Researcher: The target is a pyridoxamine 5'-phosphate oxidase N-terminal domain-containing protein: MASWQEFEKEIPDLAARVVASMGKGRHKTMATLRADGSPRISGTEVEFKDGEVWIGSMPGAVKALDLRRDGRVAIHSPSDDPDDANPGAWSGDAKLSGRAVEVDDAAVLQAYGGPPGQEFHLFRIDVSEVVFTRVDEEGEHLVVDMWHEGRGRRVVRRK

The starting binder is a nanobody, numbered sequentially along its chain: QVQLVESGGGLVRPGGSLRLSCAASGSDTNLNVMGWYRQAPGKQRELVARISSDGSTDYADSVKGRFTISRDNAKNAVYLQMNSLKPEDTAVYYCNAIKSYSSIFGYWGQGTQVTVSS

A model of the two together, with the target as the first chain:
């Protein structure tokens, strides 16, 4: 596992594309694991701040209980469709996966939370995989720009 | 990422006025609600005033009629005009912004000190 900051320092241009893709909308799609190991999909806010990736949830939310039990997590940027007439203009999409670690320091919670007095769970995500997907300028190939911890950056073109 | 910077705090006599300003910058500044909270020594941070992007306002009872909040959506800035200041208004004033009322995350400034000396 790498911190987001470590990944960002290693591959800053890929990190910037991922942050931009995640910022296209307020809600991202998150995958967590149920107690029996089956997948759960939920909407989540994601914040890139102070060199880290953060997710938060209301107290007792099922997605937070999932992450407390098993921190494995994946997040996809907000969905949009390429324009079939101009696929090369698509801004692309991004995803990341890794492990969520809960933060319960009161000063940190106060610094990141919304309305005062509202309790919430806060998790920092350490990453093992980061992917940005786009269409090439010619509109002919899907370009998958990926990083895996321990294997480094790879770019794959698909037709 | 959103960064908030406050200004305009200071020392003022009872009955005086101050104007606080807060500017938001960063890559994602679609901020539906902006406002001011304050925290006196030994007390919890409390709402002073907030304003949504459509101009709707909400004030703490203790400041109604004395304080006026306003915003400039084009600049992503919020302002607090504080008139008829009282020693009880002494606190650190924090700018706050959220993307919606349902948001988990909020953005906070570092705070600006307002002192009303009796």
């Amino acid at each position: 596992m790498a911190s987001w900051q470590e990944f960002e320092k290693e591959i800053p241009d890929l990190a910037a594309r991922v942050v931009a893709s995640m910022g296209k909308g307020r809600h991202k799609t998150m995958a967590t694991l149920r107690a029996d190991g089956s997948p759960r999909i939920s909407g989540t806010e994601v914040e890139f701040k102070d060199g880290e990736v953060w997710i938060g949830s209301m107290p007792g939310a099922v997605k937070a209980l999932d992450l407390r039990r098993d921190g494995r997590v994946a997040i996809h940027s907000p969905s949009d469709d390429p324009d079939d007439a101009n696929p090369g203009a698509w801004s692309g999409d991004a995803k990341l996966s890794g492990r969520a670690v809960e933060v319960d320091d009161a000063a940190v919670l106060q610094a990141y939370g919304g309305p005062p007095g509202q309790e919430f769970h806060l998790f920092r995500i350490d990453v093992s995989e980061v992917v940005f997907t786009r269409v090439d300028e010619e509109g002919e190939h899907l370009v998958v720009d990926m990083w895996h911890e321990g294997r480094g950056r790879r770019v794959v073109r698909r037709k | 990422q959103v960064q908030l910077v406050e200004s305009g705090g200071g020392l003022v006599r009872p009955g005086g006025s101050l104007r606080l300003s807060c500017a938001a910058s960063g890559s994602d500044t679609n901020l539906n609600v902006m406002g001011w909270y304050r925290q006196a020594p030994g007390k919890q941070r409390e709402l002073v005033a907030r304003i949504s992007s459509d101009g709707s306002t909400d004030y703490a009872d203790s400041v109604k009629g004395r304080f006026t909040i306003s915003r400039d959506n084009a600049k992503n800035a919020v302002y607090l005009q504080m008139n008829s200041l009282k020693p009880e208004d002494t606190a650190v004033y924090y700018c706050n912004a959220i993307k919606s009322y349902s948001s988990i995350f909020g953005y906070w400034g570092q705070g600006t000190q307002v002192t009303v000396s009796s």

How does it sit?

Modeller: Every structure and binding effect here is computed rather than measured. The nanobody leads with its CDR3 loop. Its I104 rests against target G56, S57, M58 and F120, and its F105 against target E45, E47, W54, I55 and L122. Binder S103 and Y107 hydrogen-bond to target E45 and E47 respectively, while binder G106 pairs backbone to backbone with target Y112 and G113. Binder K99 leans on target R26, and framework residues Y37 and W108 meet target P116.

Researcher: If the binder mutation N32->Y were made, would binding suffer?

Modeller: Yes, binding is predicted to suffer. N32, in CDR1, has no steady target contact, and the variant cannot be placed reliably, so the contacts offer no explanation.

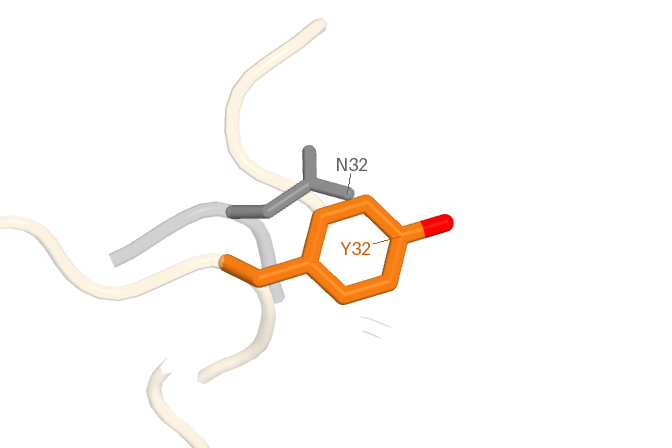
N32->Y, with the old side chain gray and the new orange; target residues, otherwise blue, are too distant to appear. Here and below, any dashes link polar atoms that lie close in one sampled model; the description keeps to bonds found in a majority of the models.

Researcher: The N30->R variant and the parent, our best design so far, bind about equally. True or false?

Modeller: True, they are predicted to bind about equally. Neither side chain at this CDR1 position steadily engages the target, and the parent stays.

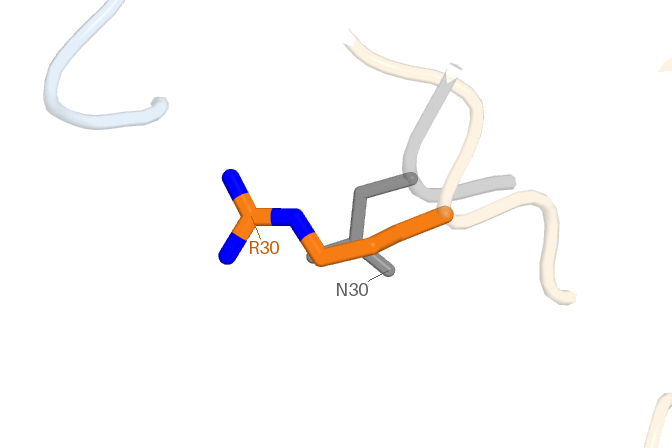
N30->R, with no target residue near enough to draw.

Researcher: Would F105->K make the binder lose grip?

Modeller: Yes, its modelled grip loosens greatly, and no dependable pose emerges. Lysine might seem suited to target E45 and E47, but the phenylalanine ring also lies against target W54, I55 and L122. A flexible, charged chain probably cannot replace that hydrophobic packing.

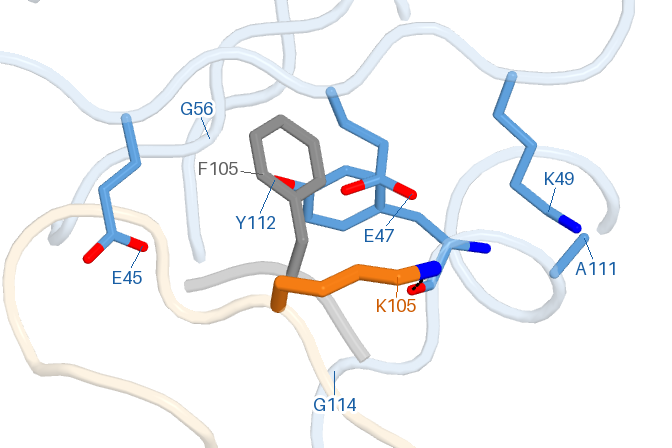
F105->K among target residues including E45, E47, K49 and Y112.

Researcher: Is G106->V + Y107->W expected to increase affinity?

Modeller: No, a large decrease is expected, with the placement uncertain. Valine may crowd the backbone pairing with target Y112 and G113, while tryptophan lacks the tyrosine hydroxyl suited to target E47. Either could be responsible.

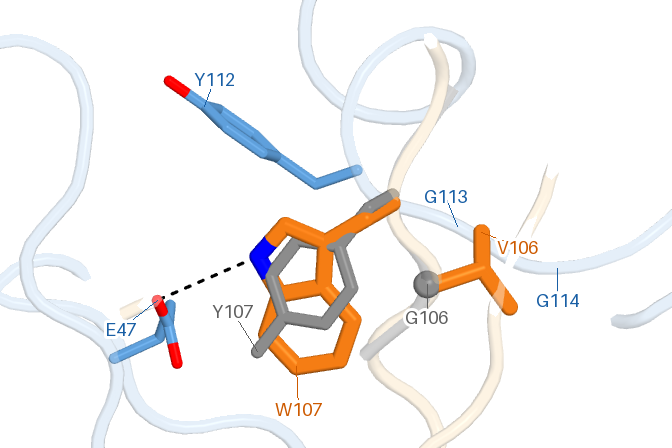
G106->V + Y107->W beside target E47, Y112, G113 and G114.

Researcher: With F105->L + G106->Y + Y107->L, would binding suffer?

Modeller: Yes, predicted binding suffers badly, and no clear pose remains. Leucine keeps binder position 105 hydrophobic but gives up the ring, tyrosine adds bulk where glycine hugs the target backbone, and leucine at 107 has no group to hydrogen-bond to target E47. Their effects cannot be separated.

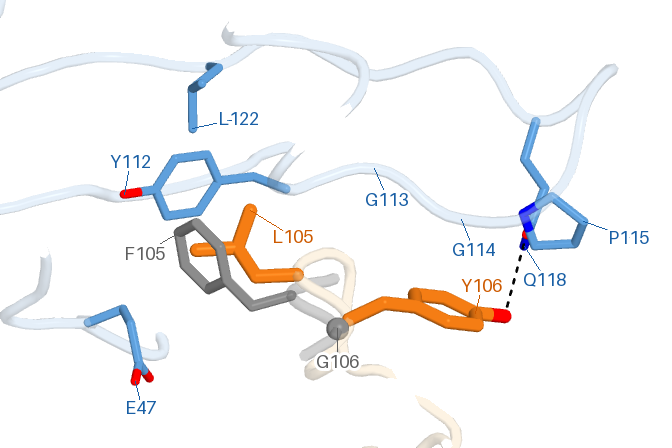
F105->L + G106->Y near target E47, Y112, G113 and L122.

Researcher: Suppose I claim that the S103->D variant binds about as well as the parent.

Modeller: False; it is predicted to bind far worse, with no trustworthy placement. The binder's serine hydrogen-bonds to target E45. Aspartate would put a negative charge beside that glutamate, plausibly turning attraction into repulsion.

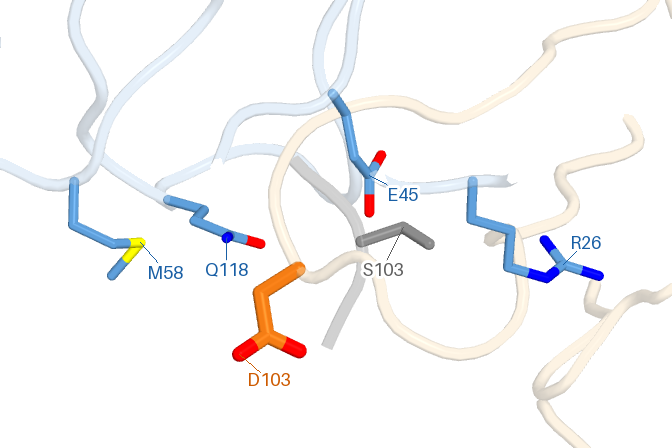
S103->D with target R26, E45, M58 and Q118.

Researcher: Would the S102->Q + I104->D + Y107->H variant lose grip?

Modeller: Yes, its computed grip loosens sharply, and its position is unresolved. Binder S102 only brushes target E45, but I104 packs against target M58 and F120, where burying a charge is likely costly. Histidine may also miss the tyrosine's bond to target E47. No single mutation can be blamed.

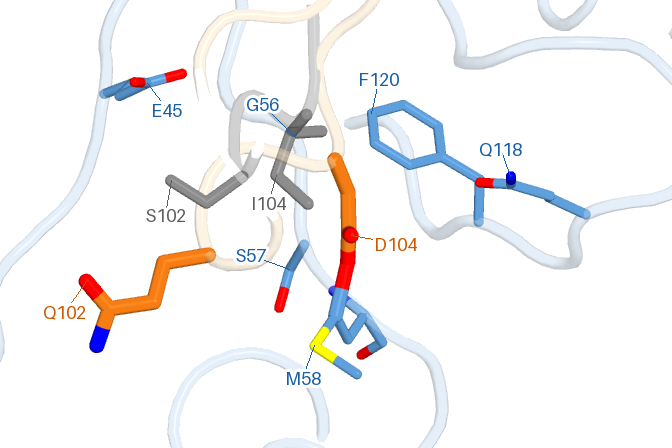
S102->Q + I104->D near target E45, M58, Q118 and F120.

Researcher: Should we expect higher affinity from S100->F + S103->P + I104->V?

Modeller: No, a decrease is expected, and the pose is doubtful. In the parent, S100 just grazes target R26. Proline removes the hydroxyl that S103 offers target E45 and constrains the loop, while valine shortens a packing side chain. This round cannot tell us which matters.

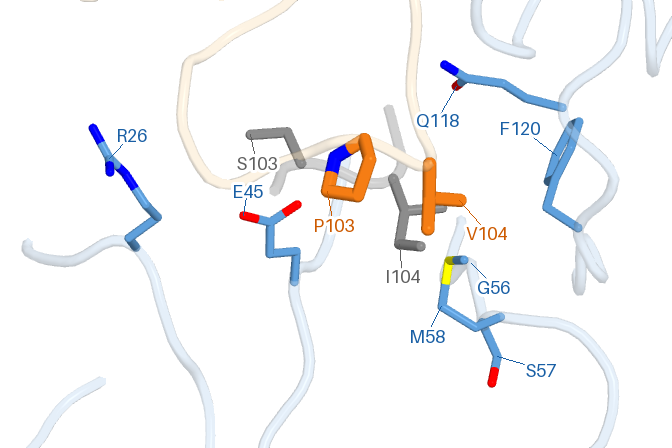
S103->P + I104->V with target R26, E45, M58 and F120.

Researcher: If N30->S + I98->Q were made, would binding suffer?

Modeller: No, binding is actually predicted to improve, and this becomes the parent. Binder position 30 still makes no lasting contact. I98 skims target G114, whereas Q98 also lightly reaches target P115 and Q118. Binder Y37 and W108 gain packing against target P115, although I104 loses a backbone hydrogen bond to target G114. Glutamine may let this target loop settle better against the framework, but neither mutation is tested alone.

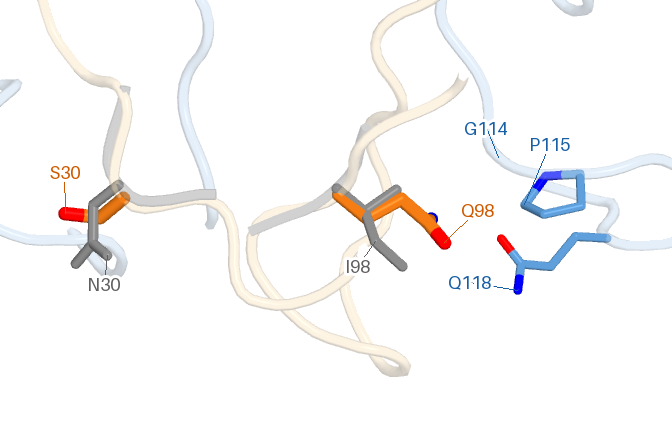
N30->S + I98->Q, with target G114, P115 and Q118.

Researcher: True or false: with I104->V alone, the new parent binds about as before.

Modeller: False; the variant is predicted to bind better, and it is carried forward. Valine keeps the backbone hydrogen bond to target E45 and the packing against target G56, S57, M58 and F120. Binder F105 now reaches target G56 too, so a smaller hydrophobic neighbour may let the ring seat more closely. The earlier loss involving valine probably reflects its companion mutations or the different parent.

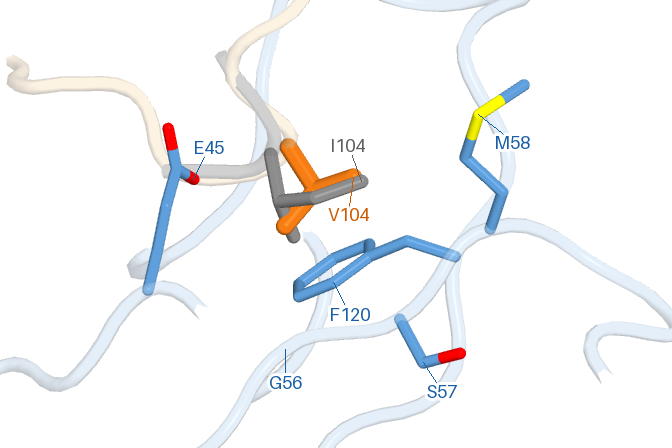
I104->V against target E45, G56, S57, M58 and F120.

Researcher: Would Q98->L + F105->H + Y107->L loosen the grip?

Modeller: Yes, a far looser grip is predicted, with no convincing pose. In this parent, Q98 hydrogen-bonds to target Q118 and Y107 to target E47, which leucine side chains cannot do. Histidine offers a smaller, more polar ring to target W54 and L122. Any of these could contribute.

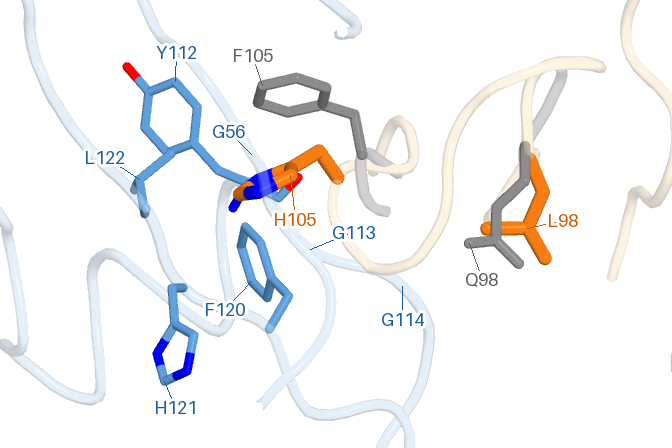
Q98->L + F105->H laid onto the parent's pose, near target G56, Y112, F120 and L122.

Researcher: Is G106->T + Y107->R expected to raise affinity?

Modeller: No, a steep fall is expected, and the binding geometry is unclear. Arginine could in principle pair with target E47, but it does not rescue this combination. Branched threonine may obstruct the close approach to target Y112 and G113.

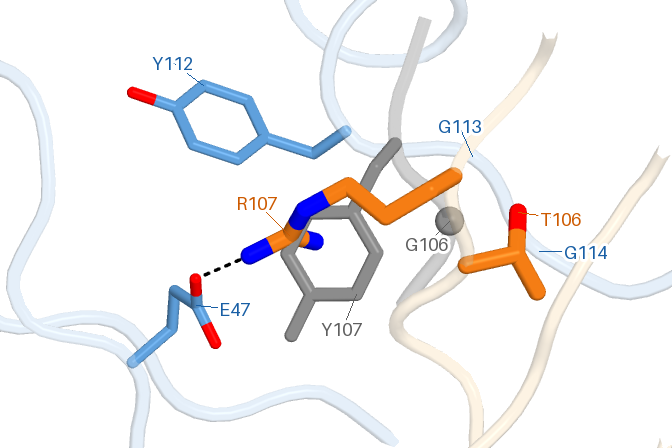
G106->T + Y107->R beside target E47, Y112, G113 and G114.

Researcher: Would binding suffer from G106->L by itself?

Modeller: Yes, modelled binding suffers severely. Leucine packs against target G113, G114 and P115, but the backbone hydrogen bonds to target Y112 and G113 disappear. Binder V104, F105 and W108 also lose touch with target F120, L122 and P115 respectively. This suggests that glycine's lack of a side chain lets the whole segment lie close, which fits the other losses involving this position.

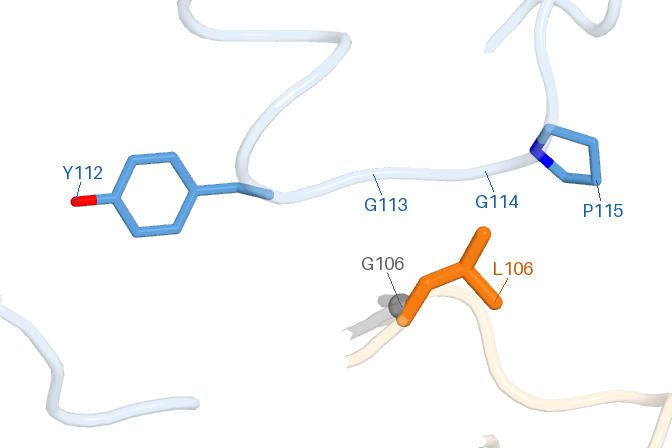
G106->L against target Y112, G113, G114 and P115.

Researcher: My claim is that S30->R + S52->T + Y101->K binds about as well as the parent. True or false?

Modeller: False; it is computed to bind better and becomes the parent. None of these binder positions holds a steady target contact before or after, so contacts do not explain the gain. Added positive charge might complement target E45 and E47 from a distance, but that is conjecture.

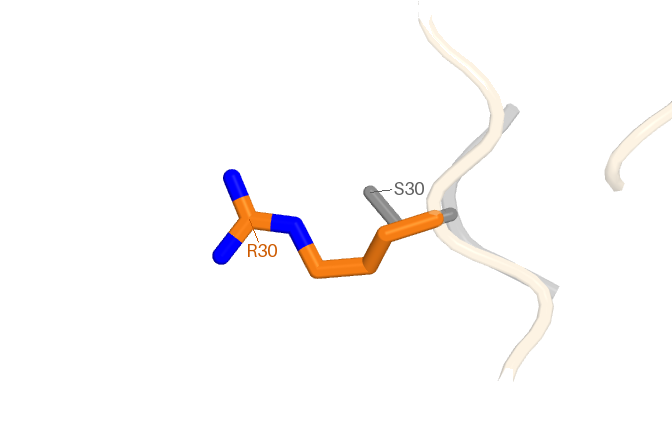
S30->R, with no target residue close enough to show.

Researcher: If N32->Y were made on this parent, would it lose grip?

Modeller: No, its predicted grip tightens, and the mutation is kept. Y32 itself makes no persistent target contact, but binder D28 gains a salt bridge with target R26. Binder R30 gains a backbone hydrogen bond to that same arginine, despite bringing like charges close. Tyrosine may reshape CDR1 in a way that pays off only alongside the intervening mutations, since it harms the starting design.

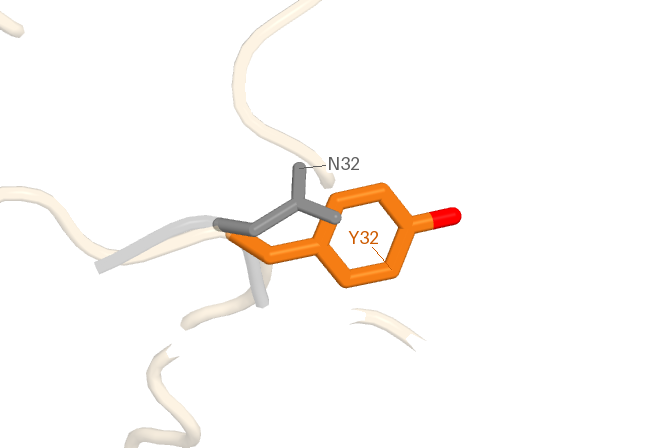
N32->Y on the updated parent, with no target residue within drawing range.

Researcher: Is V104->G + F105->P expected to increase affinity?

Modeller: No, a large drop is expected, without a reliable pose. Glycine removes the side chain lying against target M58 and F120, while proline replaces the aromatic ring against target W54 and L122 and restricts the backbone. Together they probably dismantle the hydrophobic centre of the interface.

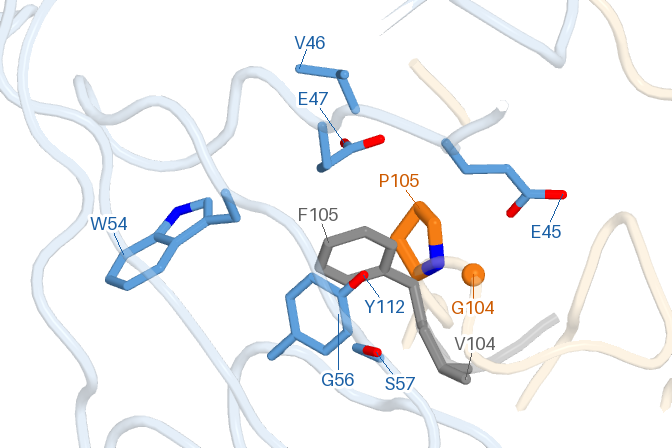
V104->G + F105->P near target E45, E47, W54 and G56.

Researcher: Which design comes out best overall?

Modeller: The one carrying N30->R + N32->Y + S52->T + I98->Q + Y101->K + I104->V, which has a confidently modelled interface and is predicted to bind far better than the start: QVQLVESGGGLVRPGGSLRLSCAASGSDTRLYVMGWYRQAPGKQRELVARITSDGSTDYADSVKGRFTISRDNAKNAVYLQMNSLKPEDTAVYYCNAQKSKSSVFGYWGQGTQVTVSS

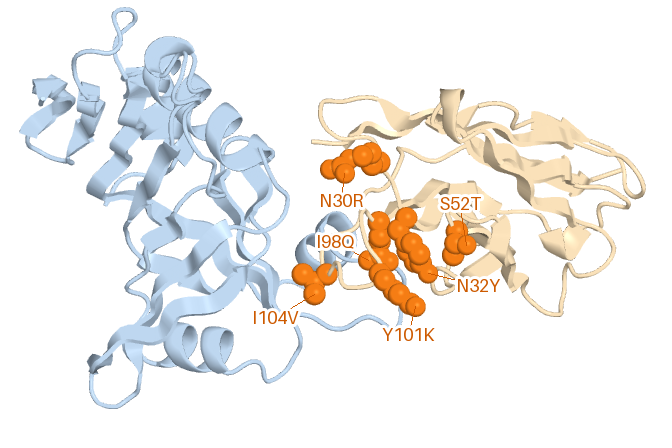
The final complex, target pale blue and binder pale orange, with side chains that differ from the start as orange spheres.

Researcher: What does this target want from a binder?

Modeller: The predictions favor an interface carried by binder positions 103 to 107. Serine at 103 and tyrosine at 107 supply hydrogen bonds to target E45 and E47, though 107 is never changed alone. Position 104 suits a compact hydrophobic side chain, valine over isoleucine. Position 105 suits phenylalanine, and 106 glycine, for backbone pairing with target Y112 and G113.

Around that core, the favored design has Q98 bonding to target Q118, K99 forming a salt bridge with target E47, and Y37, N96 and W108 against target P115. Its D28, R30 and K99 engage target R26. Positions without direct contact can matter too, depending on the parent.

The predictions argue against an acid at binder 103, lysine at 105 and bulk at 106. Less directly, from combined mutations, they also discourage charging or stripping the side chain at 104 and putting proline into this stretch.